The target was a DUF982 domain-containing protein from the Rhizobium/Agrobacterium group.

Target sequence: MIIVLMIAEANHAIAPLKIEWGSFETLSTVEGLARCLIDQWPADCTTDAYVTALMVCAAVLTGGDEDTAEDARAAFVDAAHEVGLSVSPDDDFI

Starting binder: MKLEEMKELAERIEDYLIKKLGPEQAKEMLEKMEKQFFKLIEAGLEKKAERRLESLAKFFKEMIKQ

This is the structural model for those sequences.
């Protein structure tokens, strides 16, 4: 069993987000949001909103009881908007 | 979680961030994390602040293993 799978047990689905940078992937889980924050985020753009998004994602993934996947998604969107990174709902998910 | 355990976890987060971002950007990010931590304490949400620090440290510990 790999570490990513152990974290994914706490992984929560989100309404899909298409990112318009990096891999241009659709993120459909909190684990995906967290990986994006770590691996695809511009190093010069670690703002207060970025830190909030990372903390909420970590709380959801580690089984915190006060944060939800929806909270993580919203924080991620706020962080992207603060630095001008484009994200949008992926309406094709239906 | 005990205070000493939280300090150890924060040091591991700092080490990881230094490797990822370099020392200058890592310190800026840690300062922002501390501000959010203290905002929660000032709001009377001390247990939430502790849980978020613990969650963040556990998250980075798993990332470092990769």
């Amino acid at each position: 069993m790999i570490i990513v799978l152990m974290i994914a047990e706490a992984n929560h689905a989100i309404a899909p987000l298409k990112i318009e940078w990096g891999s241009f992937e659709t993120l459909s889980t909190v684990e995906g949001l967290a990986r994006c924050l770590i691996d695809q985020w511009p190093a010069d753009c670690t703002t207060d909103a970025y830190v909030t998004a990372l903390m909420v994602c970590a709380a959801v993934l580690t089984g915190g009881d006060e944060d939800t996947a929806e909270d993580a998604r919203a924080a991620f969107v706020d962080a992207a908007h603060e630095v001008g990174l484009s994200v949008s709902p992926d309406d094709d998910f239906i | 979680m005990k205070l000493e355990e939280m300090k150890e976890l924060a040091e591991r987060i700092e080490d990881y961030l230094i490797k990822k971002l370099g020392p200058e950007q890592a310190k800026e990010m840690l300062e922002k994390m501390e501000k959010q931590f203290f905002k929660l304490i000032e709001a009377g949400l001390e247990k939430k602040a502790e849980r978020r620090l613990e969650s963040l440290a556990k998250f980075f510990k798993e990332m470092i293993k990769q």

Every structure and every effect on binding described here came from computation, not from measurement.

The first mutant, M29N, left predicted affinity about where it was. In the binder's second helix, Met29 had rested against the target's Thr46 and Tyr50. Asn29 instead hydrogen-bonded to Thr46 and touched Val51, while the binder's Gln25 and Gln66 picked up hydrogen bonds of their own. These polar contacts may have offset the lost packing. The starting design remained the incumbent.

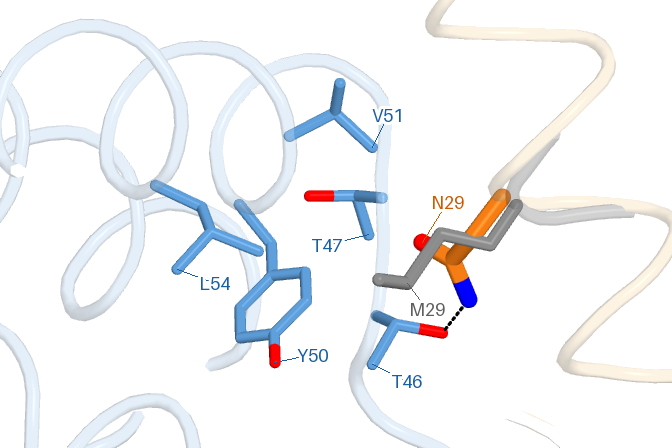
M29N near Thr46, Tyr50 and Val51, with the old side chain gray, the new one orange and target residues blue. Dashes in these pictures mark polar contacts in a single prediction; the discussion ignores those that don't recur across predictions.

F60Q, in the third helix, brought a predicted loss. Phe60 had lain against the target's Ile38 and Leu54, and the mutant could not be placed reliably. A polar amide is probably a poor substitute for an aromatic ring between such greasy side chains.

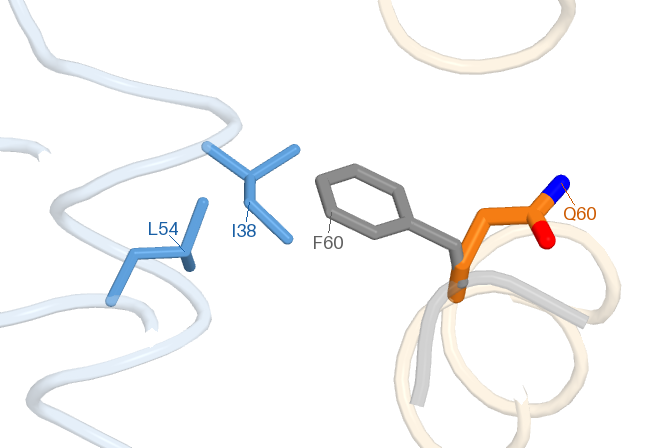
F60Q beside the target's Ile38 and Leu54.

Predicted affinity was also lower for K48M/R52K, both in the third helix. Lys48 had only grazed the target's Glu66, whereas Arg52 had leaned on Met55 and formed a salt bridge with Asp67. With no dependable structure for the mutant, this result alone could not assign the cost to either swap.

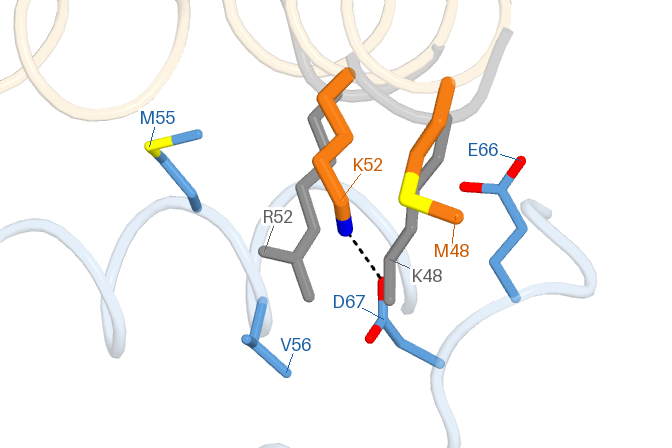
K48M/R52K with the target's Met55, Glu66 and Asp67.

F60A/M63Y gave a predicted loss as well. The binder's Phe60 and Met63 had both touched the target's Ile38, with Phe60 also reaching Leu54. Alanine may have left a hollow that a nearby tyrosine could not fill, but the new arrangement was uncertain and neither swap was tested alone.

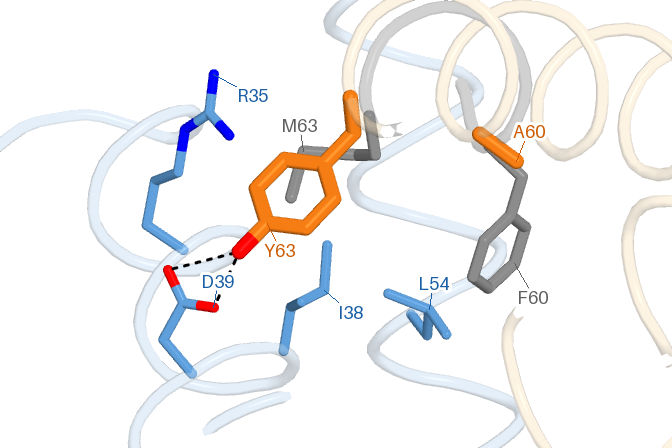
F60A/M63Y around the target's Ile38 and Leu54.

With M33E/R51K, predicted affinity was lower. Met33, in the second helix, had contacted the target's Val51, while Arg51, in the third, had brushed Asp65. Putting a carboxylate beside valine seemed the harsher change, though the paired swaps and an unresolved binding mode made that only an inference.

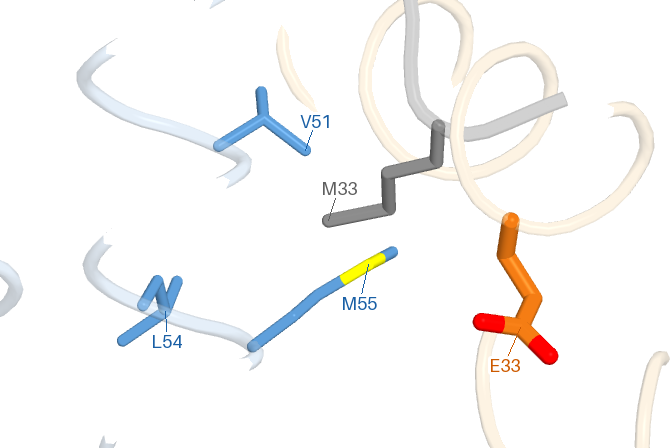
M33E facing the target's Val51, Leu54 and Met55.

M29Q came out as a predicted loss. Methionine's contacts with the target's Thr46 and Tyr50 gave way to no clear arrangement. Polarity alone could not explain this, since the similar but shorter asparagine had been tolerated. Perhaps glutamine's extra length misplaced its amide.

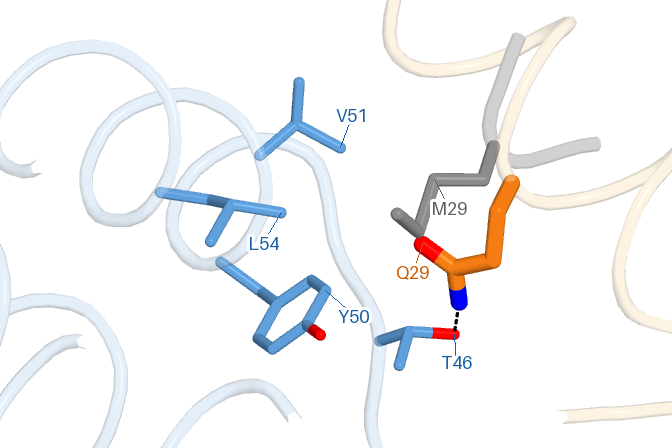
M29Q next to the target's Thr46 and Tyr50.

E62Q made little difference to predicted affinity. Near the end of the third helix, Glu62 had touched the target's Ile3 and Ile7, while Gln62 found no lasting partner. Those contacts, and the negative charge, apparently contributed little. The swap was not kept.

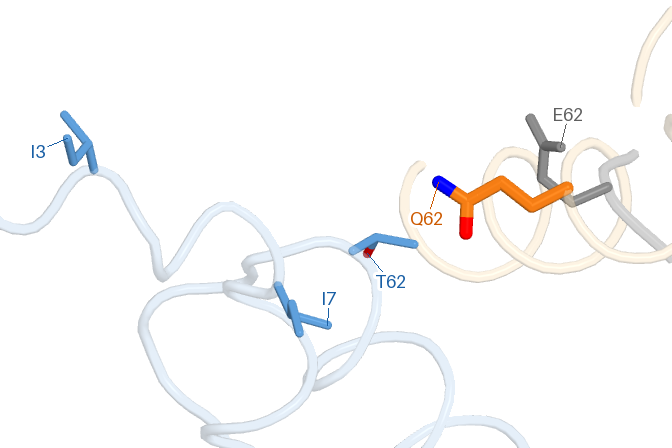
E62Q with the target's Ile3, Ile7 and Thr62.

On its own, R52K was predicted to be roughly neutral, and the incumbent stood. Lys52 preserved the contact with the target's Met55 and the salt bridge to Asp67, adding another to Asp65. Either long, positive side chain seemed to serve, suggesting that the earlier double mutant had suffered from K48M or from the combination.

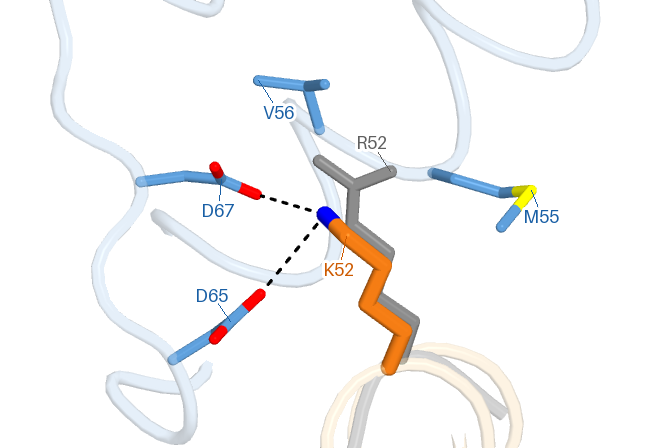
R52K among the target's Met55, Asp65 and Asp67.

S55G produced a predicted gain and became the incumbent. Ser55, midway along the third helix, had pressed against the target's Ala58 and hydrogen-bonded to Thr62. Gly55 only skimmed that surface, but the binder's Met33 now reached the target's Met55, and its Arg51 formed a salt bridge with Asp65. Glycine usually costs a helix some stability, yet removing the side chain may have let the two proteins settle together more closely.

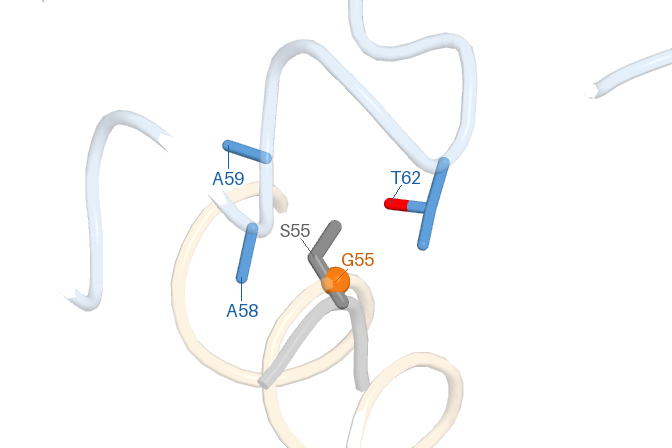
S55G opposite the target's Ala58, Ala59 and Thr62.

Adding F59Y pushed predicted affinity higher, and the swap was carried forward. In the third helix, Tyr59 nestled among the same target residues as Phe59 had: Ala34, Ile38, Ala58 and Leu61. The ring still suited this hydrophobic patch, but the contacts did not reveal why the hydroxyl helped.

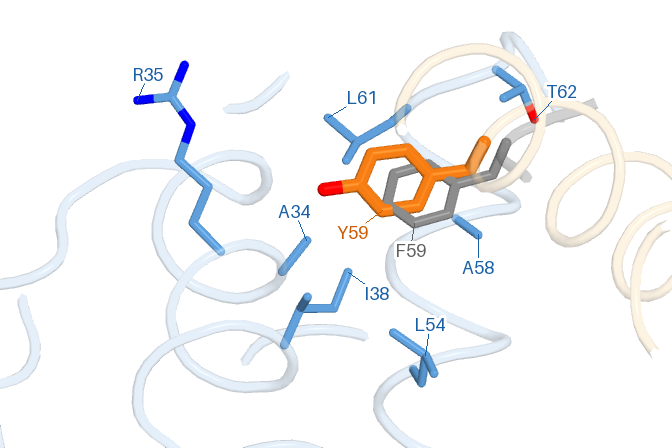
F59Y amid the target's Ala34, Ile38, Ala58 and Leu61.

Next came D15T/R51E, a predicted gain that made it the incumbent. Position 15, in the first helix, had no consistent target contact before or after. Arg51 had by then been resting on the target's Glu66. Glu51 touched Gly64 and Glu66 and hydrogen-bonded to the backbone of Asp65 and Glu66. A carboxylate can accept bonds from a loop's backbone amides, which may have outweighed repulsion from these acidic neighbours. Neither swap was isolated, however.

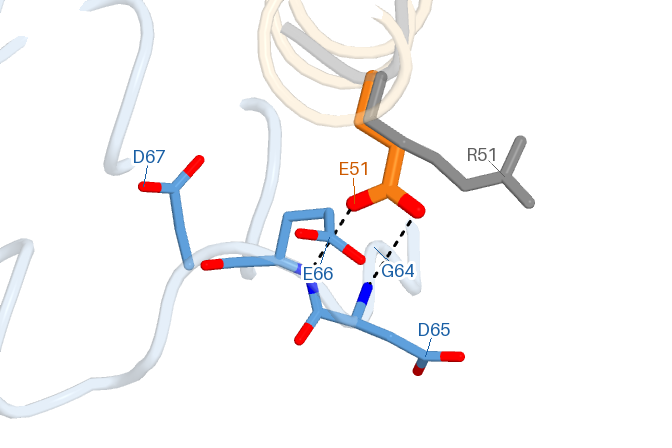
R51E along the target loop from Gly64 to Asp67.

Predicted affinity rose again with Q25P/M29F, and both second-helix swaps were kept. Position 25 merely traded a glancing contact with the target's Asp44 for one with Thr46. Phe29 retained methionine's partners, Thr46 and Tyr50, and extended to Val51 and Leu54, although the binder's Met33 lost touch with Val51. Broader hydrophobic coverage was a plausible explanation, but this mutant could not separate it from the proline's effect.

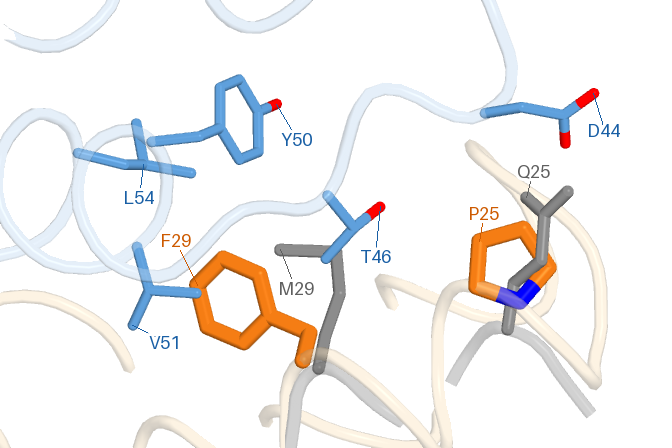
Q25P/M29F with the target's Asp44, Thr46, Tyr50, Val51 and Leu54.

P25R left predicted affinity essentially unchanged, so proline stayed. Where Pro25 had grazed the target's Thr46, Arg25 hydrogen-bonded to the backbone of Ala43 and lay against Asp44. Meanwhile, the binder's Lys32 lost its hydrogen bond to the Thr46 backbone, so one polar interaction may simply have replaced another.

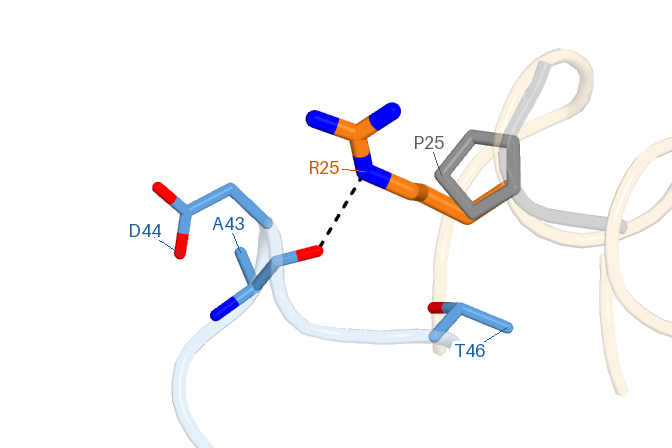
P25R near the target's Ala43, Asp44 and Thr46.

G55L caused a large predicted loss and was discarded. Gly55 had sat just within reach of the target's Ala58, Ala59 and Thr62, and no convincing complex emerged with leucine. Together with glycine's advantage over serine, this suggested a spot with too little room for bulk, even hydrophobic bulk facing alanines.

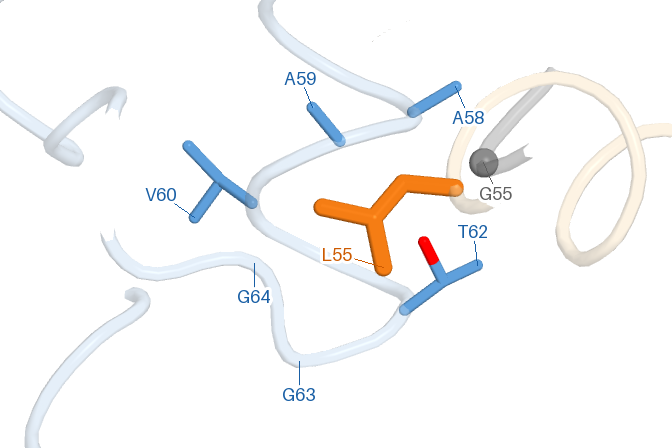
G55L laid onto the earlier design's pose, beside the target's Ala58, Ala59 and Thr62.

K32L, in the second helix, delivered a predicted gain and became the incumbent. Lys32 had contacted the target's Thr46, Thr47, Asp48 and Val51, with a hydrogen bond to the Thr46 backbone. Leu32 kept only the packing against the threonines and valine, and the binder's Lys35 lost its salt bridge to Asp48. Leucine probably matched those methyl-bearing side chains better, without the cost of drawing a charge away from water.

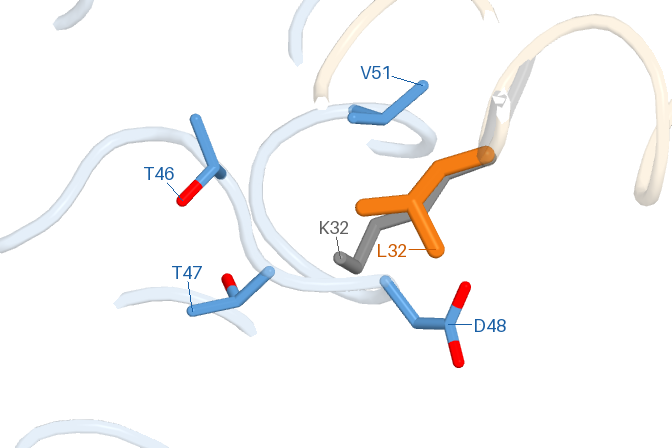
K32L against the target's Thr46, Thr47, Asp48 and Val51.

M63L was neither a predicted gain nor a loss, and methionine was retained. Met63 had packed against the target's Ile38, whereas Leu63 made only faint contact with Arg35 and Ile38. Snug packing at this end of the third helix appeared to matter little.

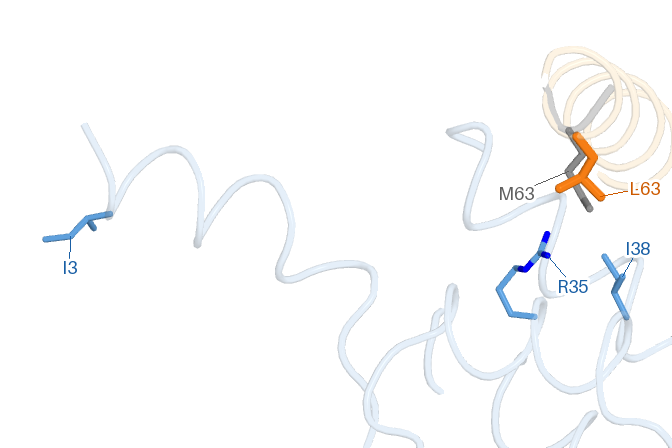
M63L close to the target's Arg35 and Ile38.

Predicted affinity was far lower after the reversion F29M, which was not kept. Phe29 had covered the target's Tyr50, Val51 and Leu54, while methionine fell back to Thr46 and Tyr50. The binder's Met33 regained Val51, evidently without compensating. Because Pro25 stayed in place, this mutant isolated the value of phenylalanine, whose broad ring likely fitted the patch better than a flexible chain.

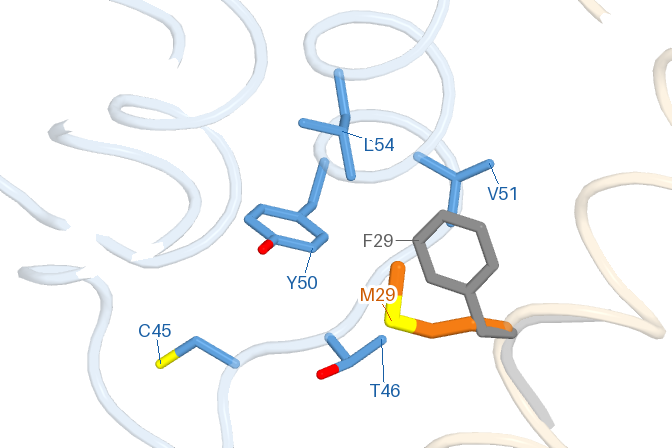
F29M with the target's Thr46, Tyr50, Val51 and Leu54.

The best design overall carried D15T/Q25P/M29F/K32L/R51E/S55G/F59Y. Its predicted affinity was far higher than the starting binder's, and its interface was modelled with confidence.

Final binder: MKLEEMKELAERIETYLIKKLGPEPAKEFLELMEKQFFKLIEAGLEKKAEERLEGLAKYFKEMIKQ

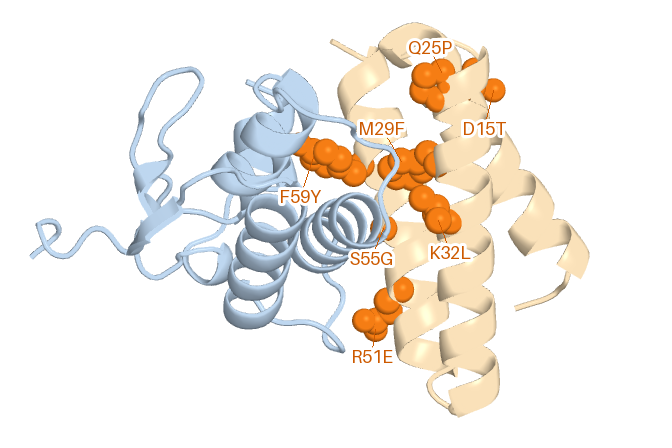
The final complex, with the target pale blue, the binder pale orange and side chains that differ from the start as orange spheres.

Against this target, the predictions favored hydrophobic coverage from the binder's second and third helices. That meant phenylalanine at position 29 for the target's Tyr50, Val51 and Leu54, leucine at 32 for Thr46, Thr47 and Val51, tyrosine at 59 for the patch around Ile38 and Leu61, and phenylalanine at 60 for Leu54. Position 55 did best with glycine. Beside the target's acidic loop, arginine or lysine at binder position 52 paired with Asp67, while glutamate at 51, favored only in a joint test with D15T, engaged the backbone.

Binder positions 25, 62 and 63 tolerated the single swaps tried. The predictions argued against bulk at 55, glutamine at 29 or 60, giving up the ring at 29 and, less certainly, an acid at 33 or methionine at 48. Extra hydrogen bonds and salt bridges did not reliably raise predicted affinity, which seemed to depend more on nonpolar side chains sized to fit the surface.